The target was 7455_t:CDS:1 from Ambispora, possibly a single domain of the full protein: MKNENNNPNTTKKPEYIVGPWSEEEDKRLQELFSIYDKQWHLISLALKETRSYKQIRERWVNHLDPKLNKDPLSDEEKAMILRLYDAMGPKWALIAKTLPARGRTPLMIRNFWYSEQRTESTRIQAKMSIEAILNNDPQPTKDLVIRNKRRRTNSMTR

The starting design was a 90-residue minibinder: PSKLIRQLIRAVRDLKEQIEEAKEGDPEEGYEILKELRSNLKTIVKMLKELGEKASEDLKEEVKEVVEEAEEILKDLKEDIKELKKKAFG

Folding the sequences together gives this model.
Amino acid sequence: MKNENNNPNTTKKPEYIVGPWSEEEDKRLQELFSIYDKQWHLISLALKETRSYKQIRERWVNHLDPKLNKDPLSDEEKAMILRLYDAMGPKWALIAKTLPARGRTPLMIRNFWYSEQRTESTRIQAKMSIEAILNNDPQPTKDLVIRNKRRRTNSMTR
Amino acid sequence: PSKLIRQLIRAVRDLKEQIEEAKEGDPEEGYEILKELRSNLKTIVKMLKELGEKASEDLKEEVKEVVEEAEEILKDLKEDIKELKKKAFG
């Protein structure tokens, strides 16, 4: 049936580009932001709807905003993030606002925390393996990696 | 102008989905997103009203319906923003 060709009121979504942003796209977004501020839908229209509102907002907030502090986290910041997580849990936006340095995003905080958990898990596992070898034990039987949020649910089901 | 009007109508419909997504996520991030979406929707409504005055009769009627829908969404958004603020900071 070919009757769909005459439906002028169809509000079909554009086909958005998927994948990394080019330098030209970034430059264009920066220019449009100076005109439209956070009017993401107008920016999307000005980009000929090649990127959605969500893609544009995400790119700006996490990558292009001049207020972003892209320097590596300091040791003081790292310690404070861990203390704040222990006190309030995974409230990444609140943790970011509490840090003395400006320009840290919730994503930066969350990525650091998960990276820290992977490093700690690896270090503990390596230590346990060395201790088992030195003591000639068949295997340590416990998962010693402790996380407030996850507690290694898979290890809890043994 | 007809193309632009239809793009703005689609944007109103996209905003409905985006509002629901923001309400389901992290409350503090959702609060910021809803404030942005409210600002965007107000601007889109203003543009639709201005452009719609010079549209064809069929398009004028669709613009009128979408503007009424958008104004209802703005009313609900005001309450959604209050609720999300309380959830994020309360």
């Amino acid at each position: 049936m070919k009757n769909e060709n005459n439906n002028p009121n169809t509000t079909k979504k554009p086909e958005y580009i998927v994948g990394p942003w080019s330098e030209e796209e970034d430059k264009r977004l920066q220019e449009l932001f100076s005109i439209y501020d956070k009017q993401w839908h107008l920016i999307s229209l000005a980009l000929k709807e090649t990127r959605s509102y969500k893609q544009i907002r995400e790119r700006w907030v996490n990558h292009l905003d001049p207020k972003l502090n892209k320097d590596p986290l300091s040791d003081e910041e790292k310690a404070m993030i861990l203390r704040l997580y222990d006190a309030m849990g995974p409230k990444w936006a609140l943790i970011a606002k509490t840090l003395p340095a400006r320009g840290r995003t919730p994503l930066m905080i969350r990525n650091f925390w998960y990276s820290e958990q992977r490093t700690e898990s690896t270090r503990i596992q390596a230590k346990m393996s060395i201790e088992a070898i030195l003591n000639n034990d068949p295997q340590p039987t416990k998962d010693l990696v402790i996380r407030n949020k996850r507690r290694r649910t898979n290890s809890m089901t043994r | 102008p007809s193309k632009l009007i239809r793009q703005l109508i689609r944007a109103v419909r996209d905003l409905k989905e985006q509002i629901e997504e923001a309400k389901e996520g992290d409350p503090e991030e959702g609060y910021e997103i809803l404030k942005e979406l409210r600002s965007n929707l107000k601007t889109i409504v203003k543009m639709l009203k201005e452009l719609g005055e010079k549209a064809s009769e069929d398009l004028k009627e669709e613009v009128k319906e979408v503007v009424e829908e958008a104004e209802e969404i703005l009313k609900d958004l005001k309450e959604d923003i209050k609720e999300l603020k309380k959830k994020a900071f309360g």

Binder helices 1 and 2 lay against a largely helical site that included the target's Trp40, His41, Leu45 and Tyr53. Around these stood the basic target residues Lys13, Lys38, Lys54 and Arg57 and the acidic Glu49. The binder also reached the target's N-terminal loop and a patch around Ala93, Leu94 and Lys97.

All structures and outcomes were computed, and none was measured experimentally. Each trial was built on and compared with the best design so far, called the template.

## Trial 1: E28K

E28K was strongly disfavored by the calculation. In binder helix 2, Glu28 had rested on the target's Ala93, hydrogen-bonded to the Leu94 backbone and formed a salt bridge with Lys97. The variant could not be placed reliably, so its contacts were unknown. A long, positive side chain beside Lys97 may have been repelled.

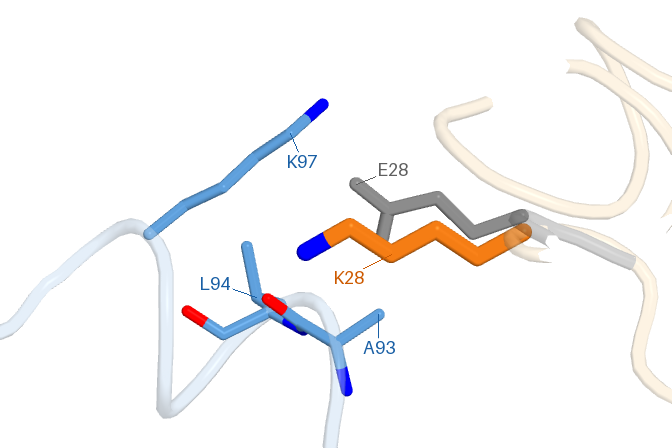
E28K laid onto the template's pose, with the old side chain gray, the new one orange, and target Ala93, Leu94 and Lys97 blue. In every panel, a dashed line is a polar contact in that particular model; only those that persist from model to model count as bonds in the text.

## Trial 2: E62P

E62P gave a better predicted binder, which became the template. Glu62 in binder helix 3 had only grazed the target's Asn9, whereas proline packed against it. Binder Arg10 also gained a hydrogen bond to target Thr11. Proline often disturbs helices, but here it may have improved the fit of the target's N-terminal loop.

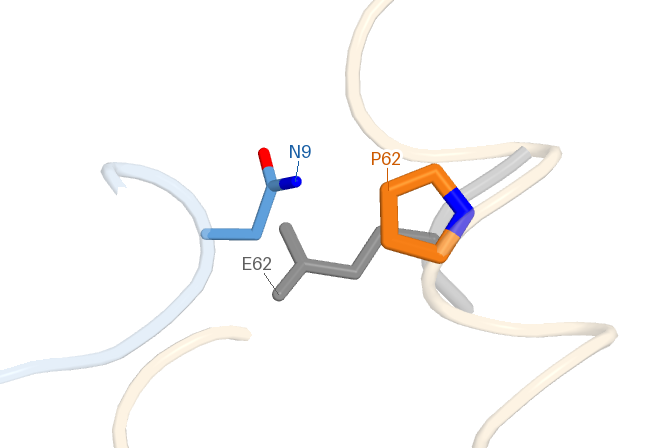
E62P beside target Asn9.

## Trial 3: Q18D

The predicted effect of Q18D was neutral, and the template stood. Like glutamine, aspartate in binder helix 1 hydrogen-bonded to the target's His41 and lay against Tyr53, and it added packing on His41. Elsewhere, binder Gln7 and Arg10 lost hydrogen bonds to target Glu49 and Thr11, respectively, perhaps offsetting the gain.

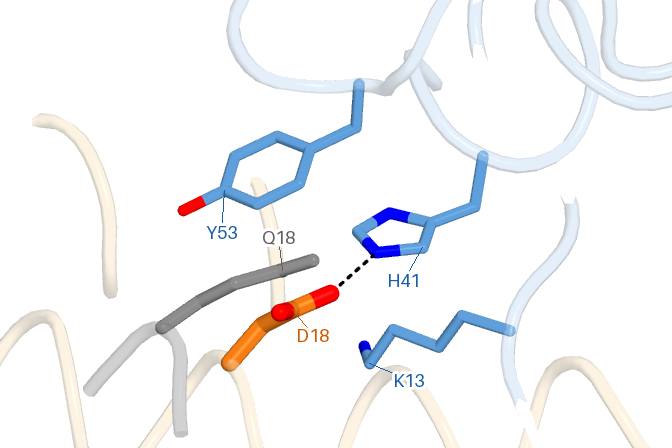
Q18D with target Lys13, His41 and Tyr53.

## Trial 4: A11Y+Q18D+D26E

The calculation favored A11Y+Q18D+D26E, and all three changes were carried forward. In binder helix 1, Ala11 had made no lasting contact, but tyrosine reached the target's His41 and Leu45 and hydrogen-bonded to Glu49. Binder Asp18 exchanged glutamine's hydrogen bond to target His41 for one to Tyr53 and formed a salt bridge with Lys54. In the binder's loop, Glu26 lay against target Trp92 and bonded to the backbone of Trp92 and Ala93, where the shorter aspartate had made no steady contact.

A ring covering nonpolar surface and an acid facing a lysine both made chemical sense, but this trial could not assign credit.

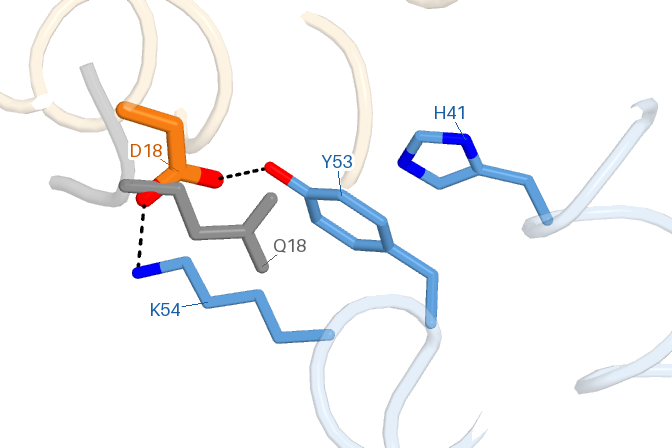
Q18D with target His41, Tyr53 and Lys54.

## Trial 5: N40A

N40A left the prediction about the same and was not kept. Asn40 in binder helix 2 had hydrogen-bonded to the target's His41 and the backbone of Lys38 and Trp40. Alanine retained only the packing on Gln39. Those bonds may have been worth little overall, since polar groups must give up water to form them.

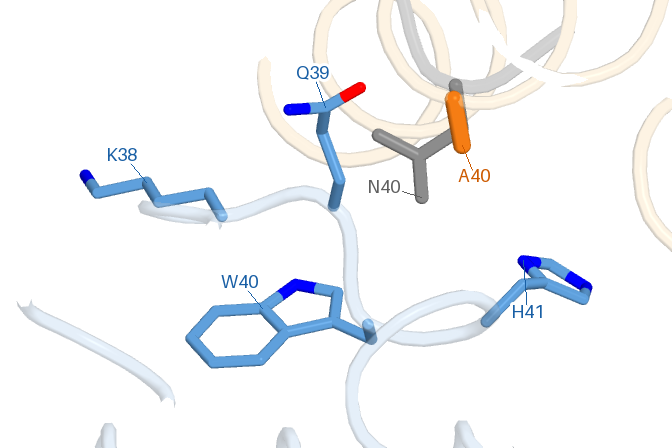
N40A with target Lys38, Gln39, Trp40 and His41.

## Trial 6: R13N

R13N was neither favored nor disfavored, so the template remained. Arg13 in binder helix 1 had brushed the target's Asn7, and asparagine similarly skimmed Glu4 and Thr10. The position appeared too peripheral for its charge to matter much.

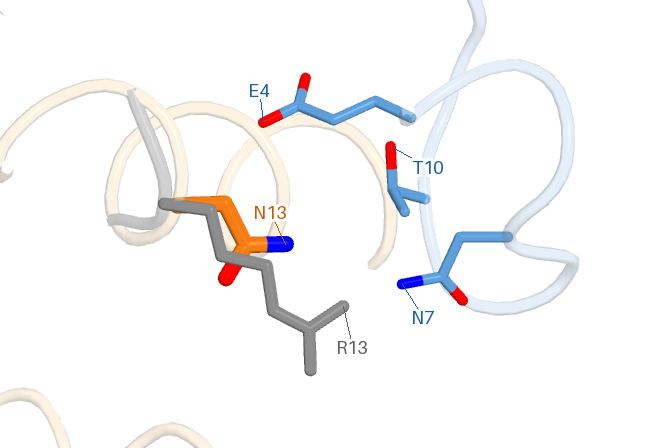
R13N near target Glu4, Asn7 and Thr10.

## Trial 7: R6K+E26K+P62F

R6K+E26K+P62F produced a poorer predicted binder and was dropped. Lys6 in binder helix 1 stayed on the target's N-terminal loop but lacked the hydrogen bonds that the Arg6 backbone had made to Thr10 and Thr11. Binder Lys26 lost glutamate's hold on target Trp92 and Ala93 and brought a positive charge near Arg110. Binder Phe62 packed on target Asn9, as proline had. Lost bonds and charge repulsion were plausible causes, though no change was isolated.

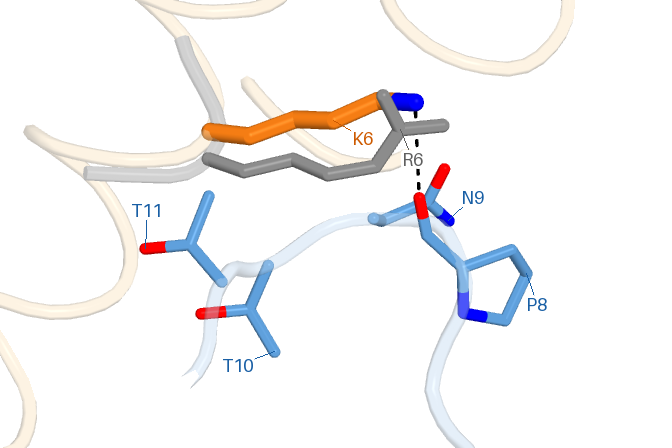
R6K along target Pro8, Asn9, Thr10 and Thr11.

## Trial 8: L37R

The predicted effect of L37R was strongly negative, and leucine stayed. Leu37 in binder helix 2 had packed against the target's Tyr53, while the variant had no dependable placement. Arginine probably forced a bulky charge into a nonpolar contact, close to the target's already positive Lys54 and Arg57.

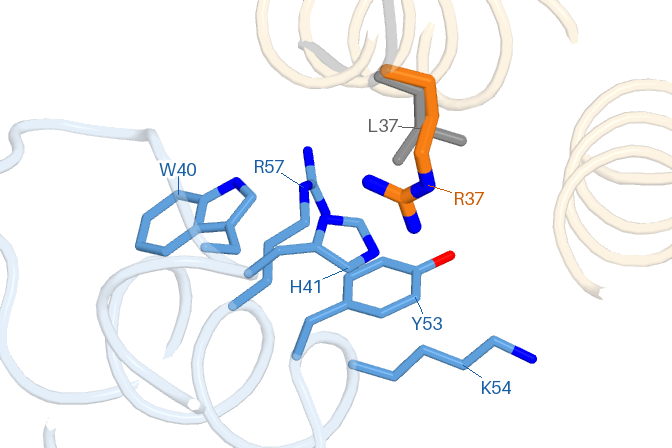
L37R laid onto the template's pose, with target Trp40, His41, Tyr53, Lys54 and Arg57.

## Trial 9: K3M

K3M made no appreciable difference to predicted binding and was set aside. At this spot near the start of binder helix 1, lysine and methionine both merely grazed the target's Thr11, so there was apparently little to gain or lose.

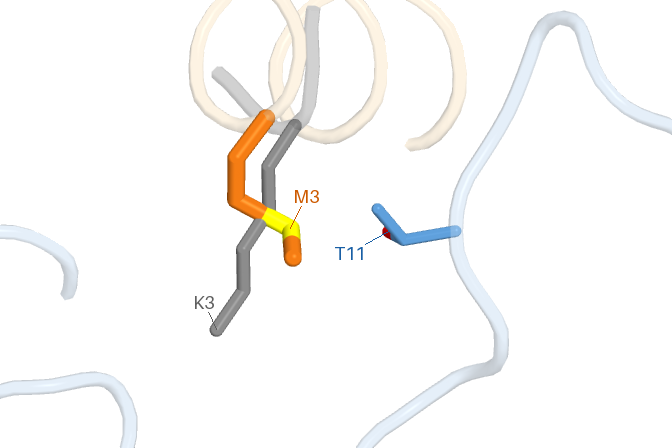
K3M near target Thr11.

## Trial 10: N40Y+T43S+F89L

N40Y+T43S+F89L was heavily disfavored and was discarded. Binder Tyr40 pressed against the target's Trp40, His41 and Tyr53 and bonded to Trp40, but lost asparagine's bonds to Lys38 and His41. Binder Ser43 gave up threonine's hydrogen bond and packing with target Gln39, and binder Ser39 lost its bond there too. In helix 3, Leu89 lacked even phenylalanine's faint contact with target Lys97.

Since alanine had been tolerated at position 40, crowding by tyrosine seemed a likelier cause than the loss of asparagine's bonds, although the other changes could have contributed.

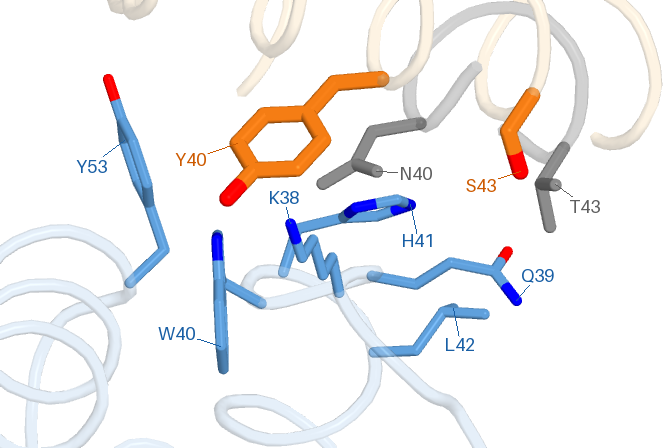
N40Y and T43S with target Lys38, Gln39, Trp40, His41, Leu42 and Tyr53.

## Trial 11: T43E+D58N+L59M

With T43E+D58N+L59M, predicted binding stayed level, and the template was retained. Binder Glu43 lost threonine's hydrogen bond and packing with target Gln39, while binder Asn40 gained contact with target His41. Positions 58 and 59 in helix 3 at most brushed target Asn9, before and after. The contacts of Thr43 thus looked dispensable, or at least replaceable.

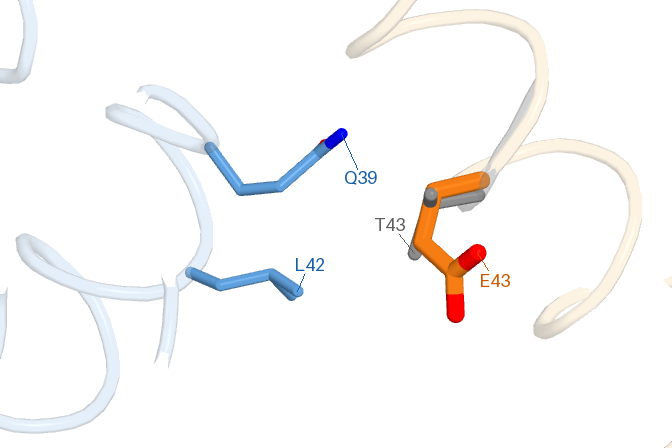
T43E with target Gln39 and Leu42.

## Trial 12: Y11F

Y11F had a neutral predicted effect and was not adopted. Binder Phe11 still covered the target's His41 and Leu45, and it packed on Glu49 without the hydroxyl needed for a hydrogen bond. This suggested that whatever tyrosine contributed came mainly from its ring.

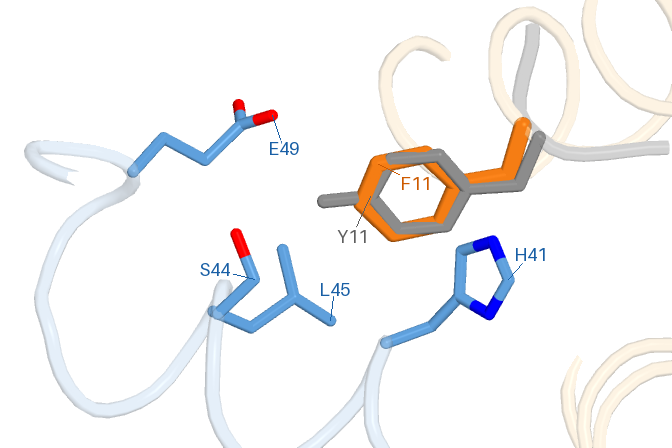
Y11F with target His41, Ser44, Leu45 and Glu49.

## Trial 13: L15F

L15F gave neither a better nor a poorer predicted binder, and leucine remained. Leu15 in binder helix 1 had only lightly touched the target's His41 and Tyr53 in this template. Phenylalanine packed on His41, but the added contact brought no evident benefit.

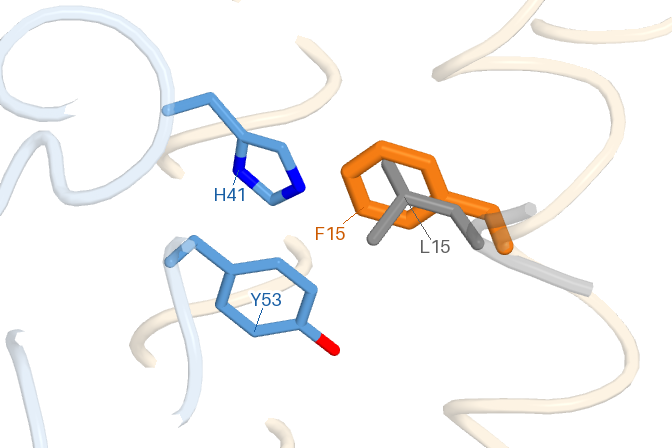
L15F with target His41 and Tyr53.

## Trial 14: L37G

The calculation disfavored L37G, which was not kept. Glycine removed the binder side chain that had rested on target Tyr53, and it may also have loosened helix 2. Together with the larger penalty for arginine, this pointed to a need for nonpolar bulk here.

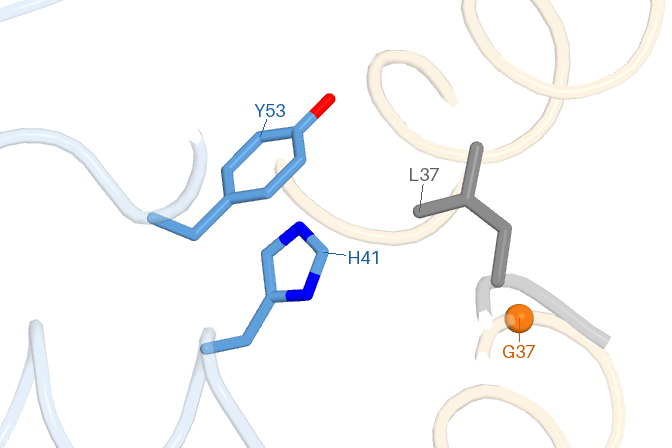
L37G with target His41 and Tyr53.

## Trial 15: E26D

E26D, a return to the starting residue, left predicted binding essentially unchanged, so glutamate stayed. The shorter side chain in the binder's loop lost the backbone hydrogen bonds to target Trp92 and Ala93 and only skirted that patch. Those bonds therefore seemed unlikely to explain either the gain in trial 4 or the loss in trial 7.

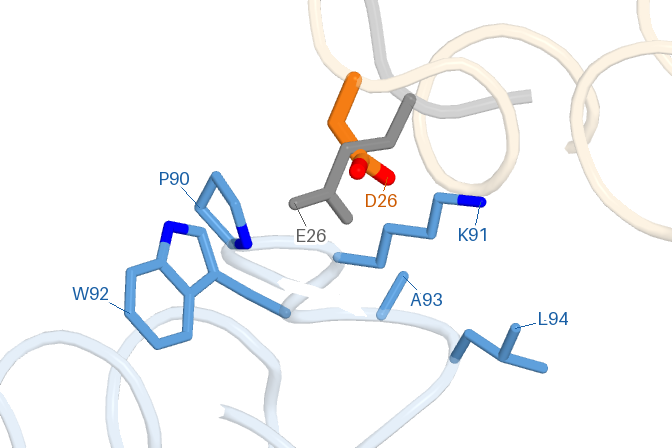
E26D with target Pro90, Lys91, Trp92, Ala93 and Leu94.

## Trial 16: E28A

The predicted effect of E28A was positive, and it was carried forward. In this template, binder Glu28 no longer had its original salt bridge to target Lys97. Alanine kept the packing on target Ala93 and Leu94 but dropped the bond to the Leu94 backbone. Binder Glu26 took over that bond, and binder Glu32 formed a salt bridge with Lys97. A small side chain may have let the neighboring acids settle onto the patch, which a long, positive lysine would not have done.

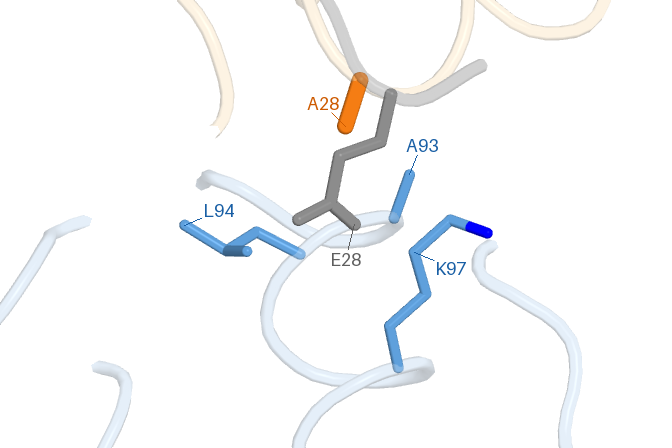
E28A with target Ala93, Leu94 and Lys97.

## The final design and its interface

The best design came from trial 16, carried A11Y+Q18D+D26E+E28A+E62P, and was a far better predicted binder than the start: PSKLIRQLIRYVRDLKEDIEEAKEGEPAEGYEILKELRSNLKTIVKMLKELGEKASEDLKEPVKEVVEEAEEILKDLKEDIKELKKKAFG

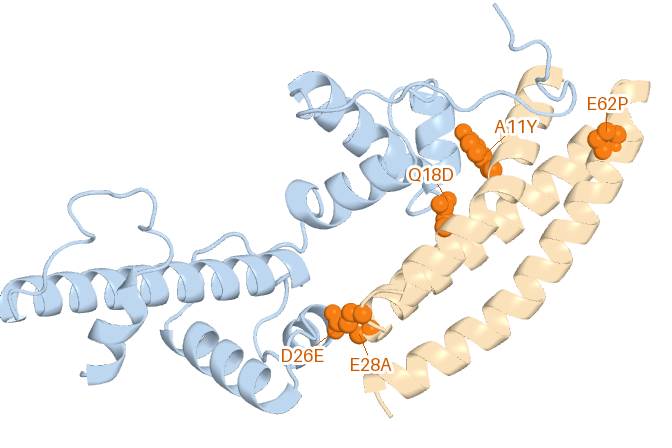
The final complex, with the target pale blue, the binder pale orange and side chains that differ from the start as orange spheres.

The predictions favored a nonpolar center, with binder Leu37 on target Tyr53 and an aromatic ring at position 11 over target His41 and Leu45. That ring was the likeliest source of the gain in trial 4, because separate changes at positions 18 and 26 were neutral, but A11Y was never tested alone. At the edges, the calculation preferred small alanine at position 28, against target Ala93 and Leu94, and proline over glutamate at position 62, against target Asn9.

Complementary charges surrounded this center. Binder Asp18 and Glu21 met target Lys54, Glu36 met Lys38 and Arg57, Glu32 met Lys97, and Arg10 met Glu49, although most of these pairs were never probed directly. Binder positions 3, 13 and 15 tolerated the changes tried, and several hydrogen bonds could be lost at little predicted cost.

The predictions argued against arginine or glycine at binder position 37 and lysine at 28. With less certainty, because these came in combined changes, they also favored avoiding a bulky ring at 40 and a positive charge at 26.